Designing a minibinder for a Bacillus SDR family oxidoreductase

How does a small protein hold on to a surface that mixes backbone hydrogen-bonding groups, greasy side chains and positive charges? That is the problem posed by this site on an SDR family NAD(P)-dependent oxidoreductase from Bacillus. Our 81-residue minibinder starts with its first strand paired to a target strand and its second helix lying alongside. All the structures and outcomes here come from computational prediction, and real binding may differ.

The target sequence: MKKAAVIGASSGIGRALAKQLSESGVTVGLAARREELLKKLQKELPNPSYIKKIDVADAERANILLKDLIDEMGQVNAVFICSGVGYTESELDRKKQTETIDVNVSGFVVCANLFLDHFVQNGRGHLVGISSIAALRGSGSAALYSASKAFVSNYVKGLRRKMKSTVLTSP

The starting binder: MSLLDRFLDRDADFVELFRFGPDEDGSPSAEVYHVVFGPDGEAEIPAYEGSVPFEDLDPESREILEVVRRAVREQAEEAAQ

Modelled complex:
């Protein structure tokens, strides 16, 4: 693996992944909303890296900016889709409900589709989706979050089936 | 740690790994692996179709999962301090 993109790289598991990848000699593309945190992370990385300020909740803009990132990096071998938000049911309002859908569902779709198209053009690649055990069961205290993670797990299964029917059977 | 903190992917416990590329025969292939990084002594982790022993994965998928494993451990160690 020579190049990888980390979506949601500024904090949490995405930040840890970016560090581990760079320490392993991988050139990393760092994408997240908070560009200042990405610049701080980049200074800590031992290998060269790319930065793109991307809000995956803005699907049209994210699609454009992710294409730009891929063009800058060239051939990307793997993507780690680590963006996500979570709220309890008691914390939710209409804005947080919309944010959860726009990030965890719509944002995942934009990233997954765009990178899988790139991998098809390259003939290979890996996509890592961060899900949760909550995706296997509903949760009364975090129903929307749990449902959004069930979406991720089911969508990836669907993408495998789509790939087998359209790409792997094409000459 | 609250139930919500566990569900907010703070300690990544379940990863979907999509692999696209040639298999060992050179034929195009697509696979999904459902990889569990089980929390010790916590809620039941259901058996899940597609879970695979690490050693049975192809070398590229093993490399990816070793990076994830190290990142999960690093995050967990930072949270414990």
């Amino acid at each position: 693996m020579k190049k990888a993109a980390v979506i949601g790289a500024s904090s949490g598991i995405g930040r840890a992944l970016a560090k581990q990848l760079s320490e392993s000699g991988v050139t990393v593309g760092l994408a997240a909303r908070r560009e200042e945190l990405l610049k701080k992370l980049q200074k800590e990385l031992p290998n060269p890296s790319y930065i793109k300020k991307i809000d995956v909740a803005d699907a049209e803009r994210a699609n454009i900016l992710l294409k730009d990132l891929i063009d800058e990096m060239g051939q990307v071998n793997a993507v780690f889709i680590c963006s996500g938000v979570g709220y309890t049911e008691s914390e939710l309002d209409r804005k947080k409900q919309t944010e959860t859908i726009d990030v965890n569902v719509s944002g995942f779709v934009v990233c997954a589709n765009l990178f899988l198209d790139h991998f098809v053009q390259n003939g290979r690649g890996h996509l890592v989706g961060i899900s949760s055990i909550a995706a296997l069961r509903g949760s009364g205290s975090a129903a929307l979050y749990s449902a959004s993670k069930a979406f991720v797990s089911n969508y990836v299964k669907g993408l495998r089936r789509k790939m087998k029917s359209t790409v792997l059977t094409s000459p | 740690m609250s139930l919500l903190d566990r569900f907010l992917d703070r300690d990544a416990d379940f990863v979907e790994l999509f692999r696209f590329g040639p298999d060992e025969d050179g034929s195009p292939s697509a696979e999904v692996y459902h990889v569990v990084f089980g929390p010790d002594g916590e809620a039941e982790i259901p058996a899940y179709e597609g879970s695979v022993p690490f050693e049975d994965l192809d070398p590229e998928s093993r490399e990816i999962l070793e990076v994830v494993r190290r990142a999960v451990r690093e995050q967990a160690e930072e949270a414990a301090q």

Each mutant is made from the working design, the best one so far, and every replacement is in the binder.

We begin with Ala12→Phe/Val15→His/Phe20→Tyr/Ala30→Lys, a much poorer predicted binder. In the first strand, Tyr20 keeps most of the old ring's contacts, while His15 leaves target Val128 for Ile130. Positions 12 and 30 lose target Ile13 and Met163, respectively. Bringing polar groups to greasy surfaces may be the cost, though no single replacement can be blamed.

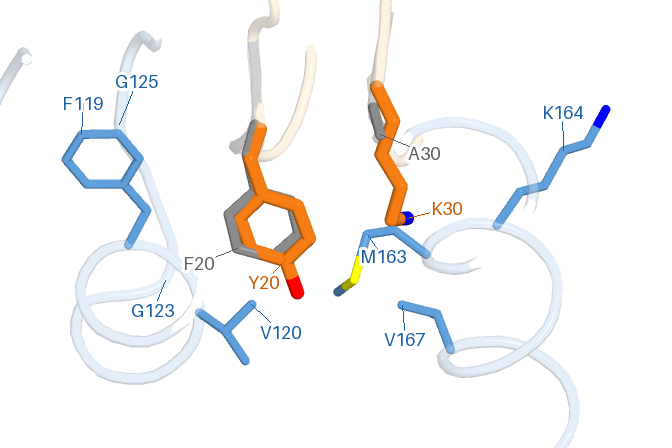
Phe20→Tyr and Ala30→Lys near target Phe119, Val120 and Met163, with old side chains gray, new ones orange and target residues blue. Each close-up shows one of several predicted models, with close polar atoms joined by dashes; the text goes by what most predictions agree on, which may be fewer bonds.

Glu16→Pro/Arg19→Tyr/Ser29→Asn is predicted to be very harmful. Binder Glu16, in the paired strand, hydrogen-bonds to target Ser153. Proline keeps a backbone bond to target Gly129 but loses Ser153, and its ring generally suits strands poorly. A new hydrogen bond from Asn29 to target Lys164 apparently cannot compensate.

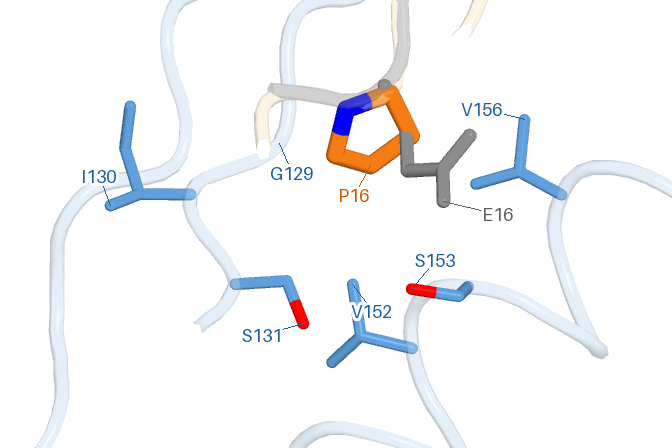
Glu16→Pro beside target Gly129, Ser153 and Val156.

Phe20→Leu/His34→Glu gives a predicted gain. Leucine preserves the hydrophobic contact with target Phe119 and Val120 and reaches Leu168, although it gives up others, including Met163. In the second strand, histidine simply rests against target Lys157, whereas glutamate adds a salt bridge. Either change could be responsible, and both enter the working design.

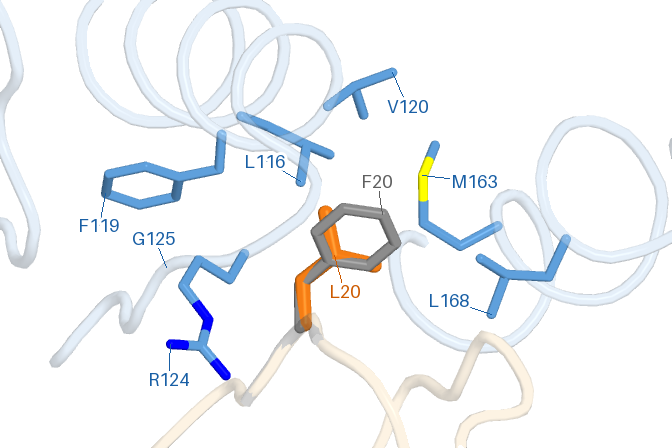
Phe20→Leu among target Phe119, Val120 and Leu168.

With Leu20→Ile/Pro22→Ile/Pro28→Glu/Glu49→Leu, we get a large predicted loss. Ile20 retains its backbone bond to target Gly125 but lets go of Phe119 and Val120, suggesting that a side chain branched near the backbone fits poorly here. Ile22 gains a backbone bond to target Gly123, yet the binder shifts and its Asp13 loses a hydrogen bond to target Ile133.

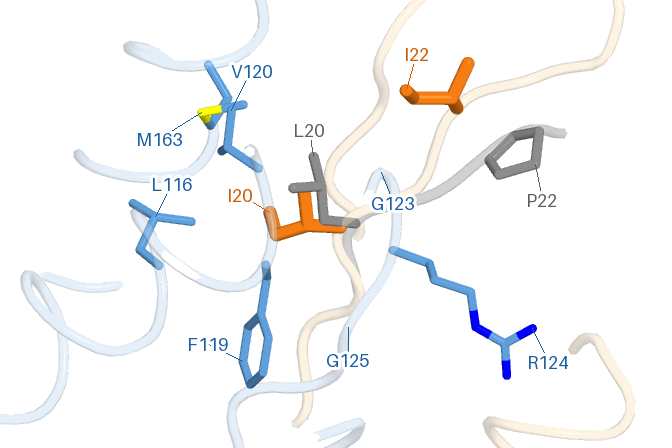
Leu20→Ile and Pro22→Ile near target Phe119, Val120 and Gly123.

Phe7→Leu/Leu17→Lys/Tyr48→Thr/Arg70→Tyr is predicted to be harmless, and the working design stays as it is. Lys17 still lies against target His126 and adds a hydrogen bond to it. In the second helix, Tyr70 gives up arginine's hydrogen bonds to target Gln20 and Ser24. Such changes may roughly cancel.

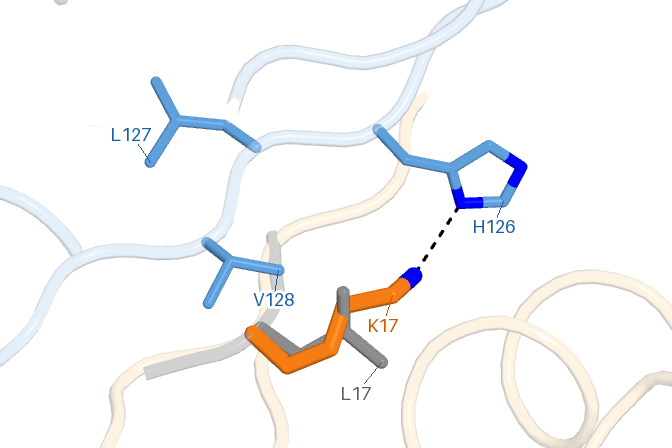
Leu17→Lys beside target His126, Leu127 and Val128.

Asp9→Gly/Tyr48→Glu/Ile64→Val/Val67→Ile makes a better predicted binder. On the second helix, the smaller Val64 keeps target Phe80 and His126 but leaves Met1, while Ile67 stays against target Leu21. Loop positions 9 and 48 have no stable partner before or after, so local contacts explain little. The binder's amino terminus does gain contacts with target Gly84, Gly86 and Tyr145, perhaps helped by glycine's flexibility. We carry all four replacements forward.

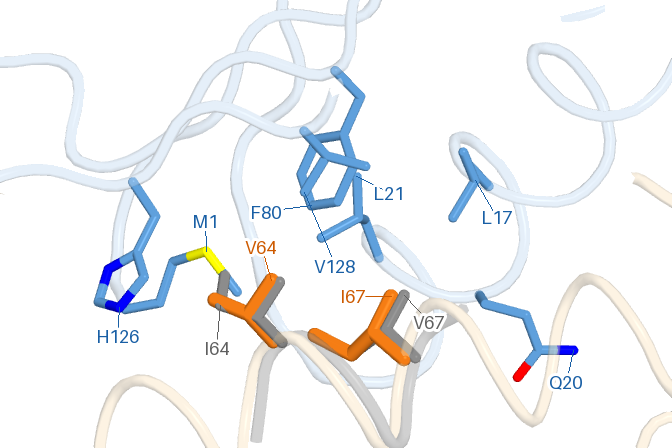
Ile64→Val and Val67→Ile facing target Leu21, Phe80 and His126.

Arg10→Tyr/Glu16→Asp/Ala30→Val brings a predicted loss. The replaced residues offer no clear explanation: Tyr10 gains target Ile133, Val30 settles against target Arg160 and Met163, and Asp16 keeps glutamate's partners. The shorter acid might reach target Ser153 less comfortably, and some of the binder's amino-terminal contacts disappear.

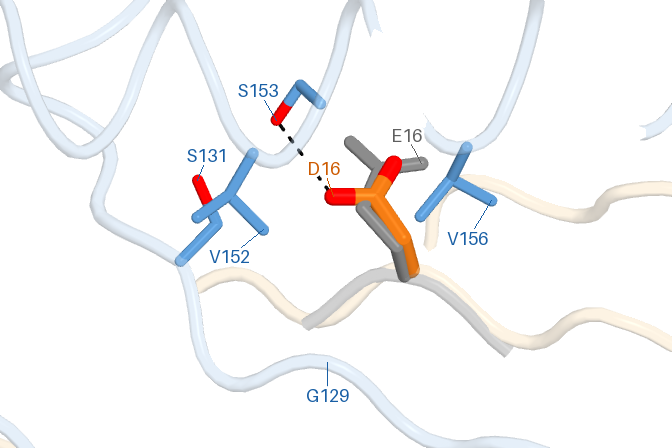
Glu16→Asp near target Gly129, Ser153 and Val156.

For Phe18→Glu/Ala30→Leu, the result is a far poorer predicted binder. Binder Phe18 projects from the paired strand into a largely hydrophobic pocket formed by target Leu116, Leu127, Val156, Leu159 and Arg160. Glutamate retains only Leu127 and Val156, and burying its charge is probably expensive. Leu30 reaches target Leu159, Arg160 and Met163 without rescuing the mutant.

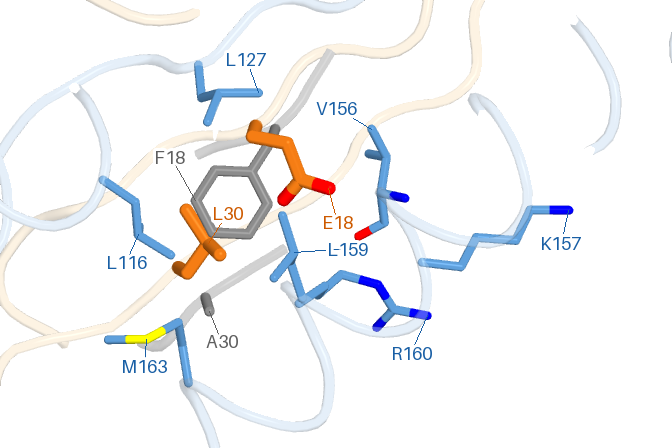
Phe18→Glu and Ala30→Leu among target Leu116, Leu127, Val156 and Leu159.

Phe14→Glu/Asp23→Pro/Ala71→Val is predicted to be strongly harmful. The mutant cannot be placed reliably on the target, so we have only the old contacts to go on. Binder Phe14 covers target Ser131, Ser132, Ile133 and Leu136, and binder Ala71 sits against target Ala16 and Leu17. Valine might crowd that helix contact, or proline might distort the first strand.

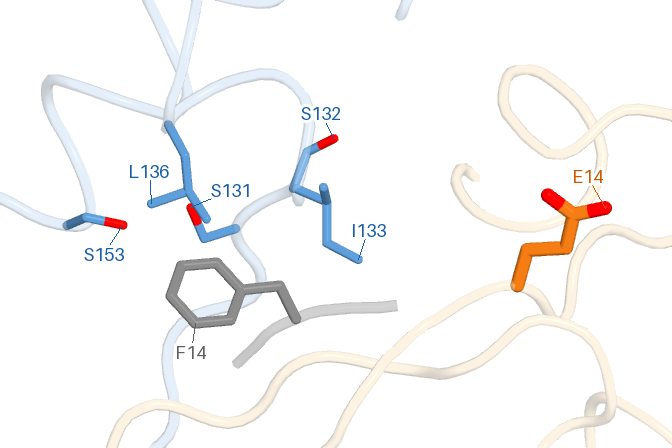
Phe14→Glu near target Ser131, Ile133 and Leu136, with the mutant laid onto the working design's pose.

Glu16→Ser/Glu60→Lys yields a poorer predicted binder. Serine keeps the backbone bond to target Gly129 but no longer reaches Ser153 or Val156. On the second helix, reversing the charge at position 60 removes a salt bridge to target Arg124. Both losses plausibly contribute.

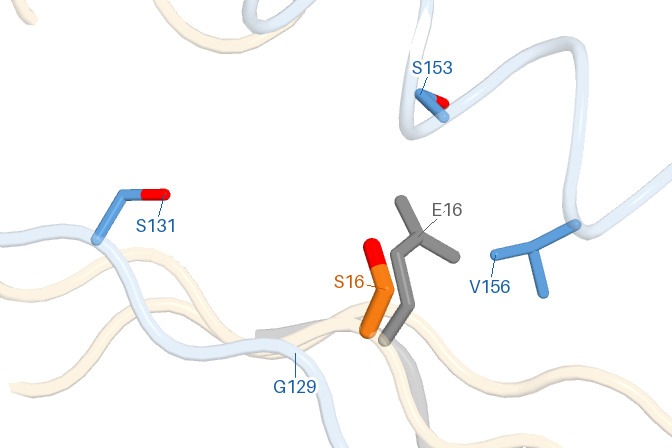
Glu16→Ser beside target Gly129, Ser153 and Val156.

Phe14→Glu/Glu31→Asp/Glu74→Tyr leaves the prediction essentially unchanged and is not kept. Glu14 preserves the backbone pairing with target Ser131 and trades the ring's contacts for a salt bridge to Lys149. Asp31 loses the bridge to target Arg160, while Tyr74 exchanges target Gln20 for Ala16 and Lys19. Glutamate can therefore be tolerated at position 14, which suggests that its earlier loss involved the accompanying replacements.

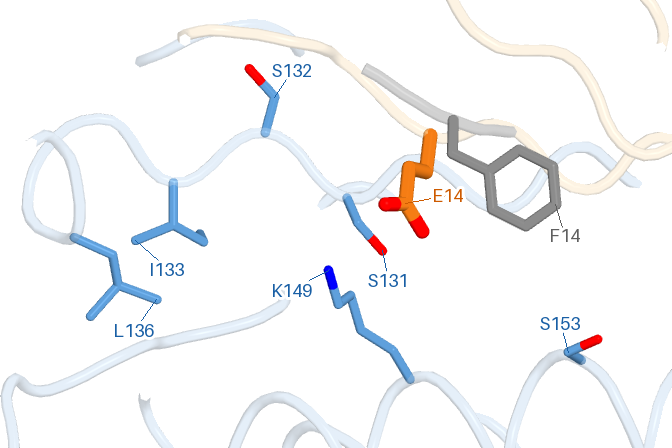
Phe14→Glu near target Ser131, Leu136 and Lys149.

Phe7→His/Glu31→Asp/Glu60→Leu/Arg70→Asn produces neither a predicted gain nor a loss, so the working design stands. His7 leaves target Thr88, the salt bridges to target Arg160 and Arg124 go, and Asn70 touches target Gln20 without arginine's hydrogen bonds. These polar links seem dispensable, perhaps because water competes well for them.

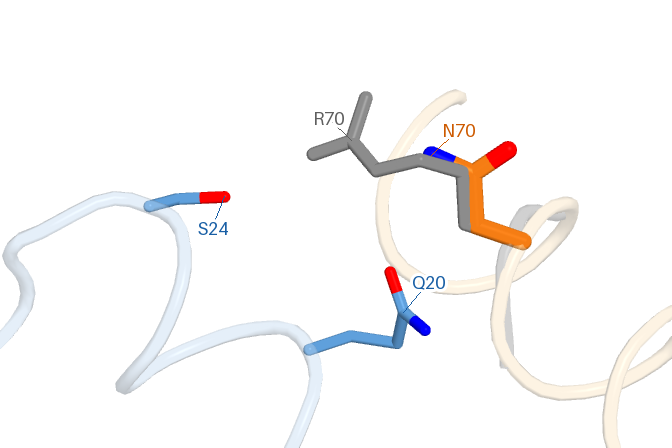
Arg70→Asn opposite target Gln20 and Ser24.

Ala30→Val/Val68→Ile is harmless in the prediction and is not adopted. Valine rests on target Arg160 and Met163, which alanine only grazes. Ile68, on the second helix, keeps target Leu17 and Phe80 and adds Val128. Extra hydrophobic contact evidently does not guarantee an improvement.

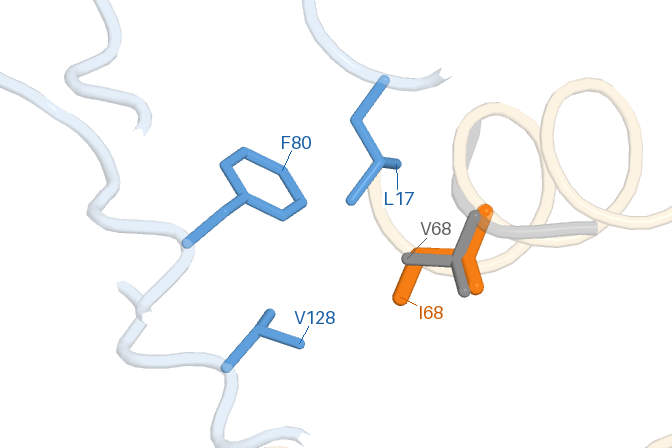
Val68→Ile among target Leu17, Phe80 and Val128.

With Ser29→Ala/Ser61→Thr/Val68→Ile, predicted binding stays about level, and we keep the working design. Threonine preserves serine's hydroxyl and the hydrogen bond to target His126, while Ala29 gives up only a glancing contact with target Leu168. Ile68 again reaches target Val128 with no evident benefit.

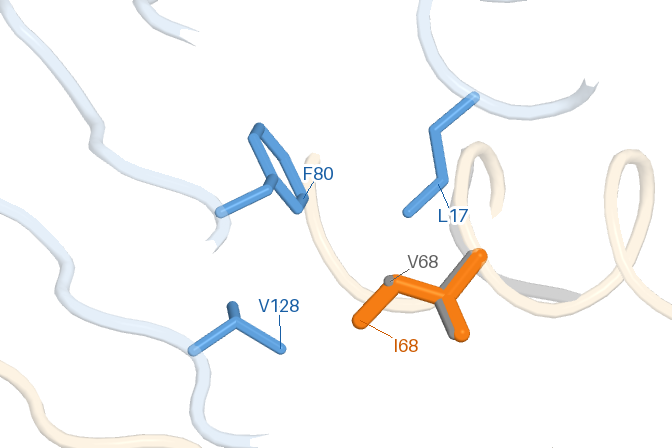
Val68→Ile in this mutant, beside target Leu17, Phe80 and Val128.

Arg19→Asp/Ala30→Leu/Glu63→Ser causes a large predicted loss. No dependable arrangement of the complex emerges, so the new contacts are unknown. In the working design, Arg19 lies against target His126, and Glu63 hydrogen-bonds to the backbone of target Met1. Shortening them may remove that support, and leucine may be too bulky at position 30.

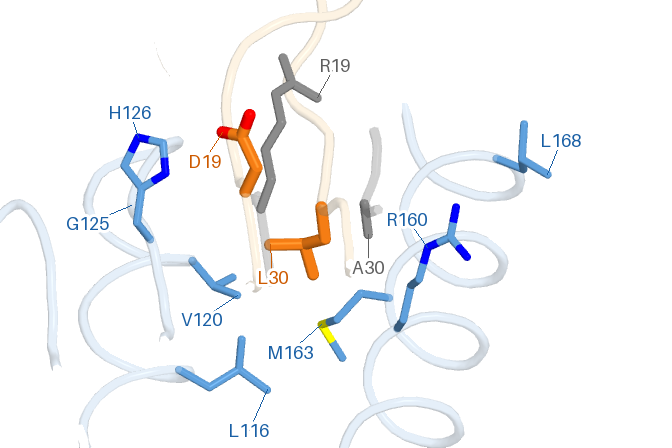
Ala30→Leu and Arg19→Asp with target His126, Arg160 and Met163.

Phe14→Ala/Glu16→Ala/Leu20→Ala/Arg70→Ile is a much poorer predicted binder. The alanines all keep their backbone bonds to the target strand, but lose side-chain contacts with target Leu136, Ser153, Phe119 and Val120, among others. Ile70 also loses hydrogen bonds, though earlier mutants tolerate that. Backbone pairing alone appears insufficient.

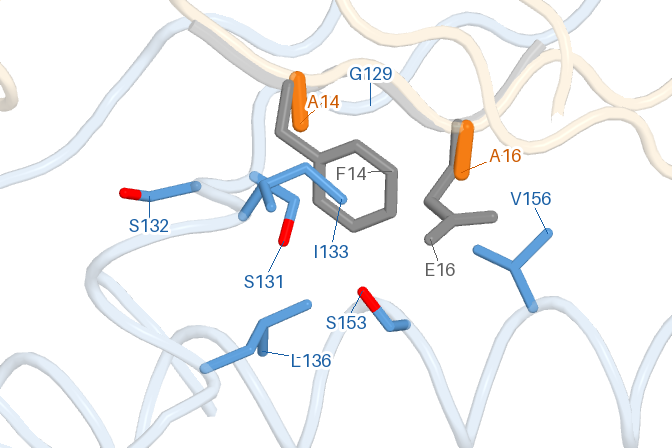
Phe14→Ala and Glu16→Ala near target Ser131, Leu136, Ser153 and Val156.

Phe7→Tyr/Arg10→Tyr/Pro46→Glu is predicted to be helpful, and all three replacements are kept. In the loop before the paired strand, Tyr10 lays its ring on target Ile133 and Ala134, where arginine has no lasting contact. Tyr7 stays on target Thr88, and position 46 still has no steady partner. Nearby, binder Ser2 and Leu4 gain target Tyr145 and Tyr87, respectively. Better coverage of these target residues may explain the gain, but Tyr10 also appears in a poorer mutant and cannot take sole credit.

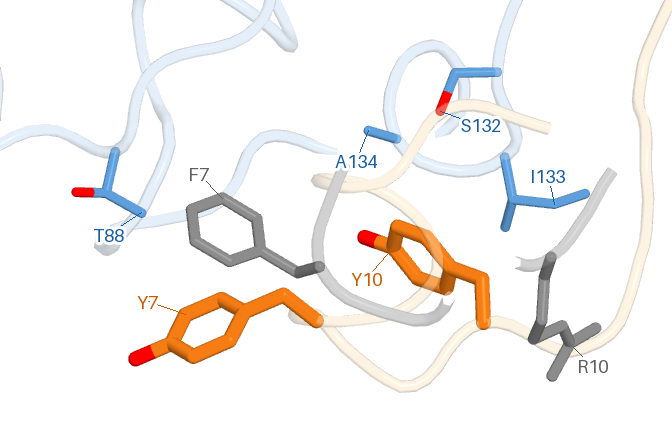
Phe7→Tyr and Arg10→Tyr near target Thr88, Ile133 and Ala134, with the old binder laid onto the new pose.

This mutant is the best overall, a far better predicted binder than the start, with a confidently modelled interface. It carries Phe7→Tyr/Asp9→Gly/Arg10→Tyr/Phe20→Leu/His34→Glu/Pro46→Glu/Tyr48→Glu/Ile64→Val/Val67→Ile.

The final binder: MSLLDRYLGYDADFVELFRLGPDEDGSPSAEVYEVVFGPDGEAEIEAEEGSVPFEDLDPESREVLEIVRRAVREQAEEAAQ

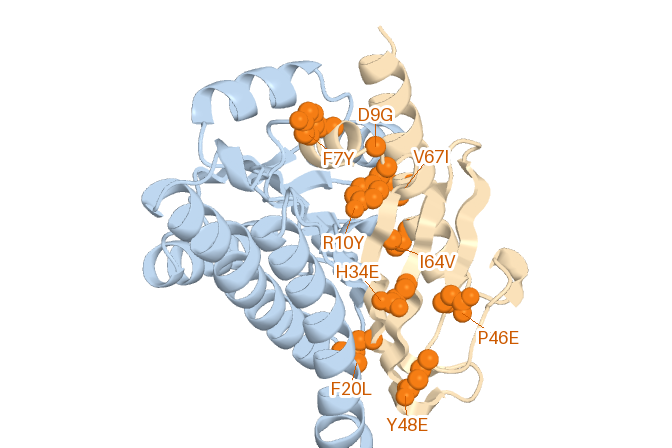
The whole final complex, with the target pale blue, the binder pale orange and side chains that differ from the start as orange spheres.

So what does this target want? Because the replacements come in groups, the lessons for single positions are inferences. Above all, the predictions favor a binder strand that pairs with the target backbone from Gly125 to Ser131 and also fills the spaces beside it. That means phenylalanine at binder position 18 for the hydrophobic pocket, leucine at 20 against target Phe119 and Val120, and glutamate at 16 reaching target Ser153. Every mutant that changes Glu16 fares worse, even with aspartate. Binder position 14 is more forgiving, accepting phenylalanine or, in one setting, glutamate.

Around that strand, the predictions favor a compact hydrophobic helix face at binder positions 64, 67, 68 and 71, meeting target Ala16, Leu17, Leu21 and Phe80. They favor acids opposite the target's basic helix, where binder Glu34 pairs with target Lys157 and, in the final model, binder Glu48 pairs with target Arg160 and Arg161. Tyrosines at binder positions 7 and 10 suit the surface around target Thr88 and Ile133, while the polar contacts at binder positions 31, 60 and 70 look negotiable. The changes to avoid are those that accompany large predicted losses: proline at 16, a charge at 18, isoleucine or tyrosine at 20, leucine or lysine at 30, and trimming the strand's main side chains to alanine.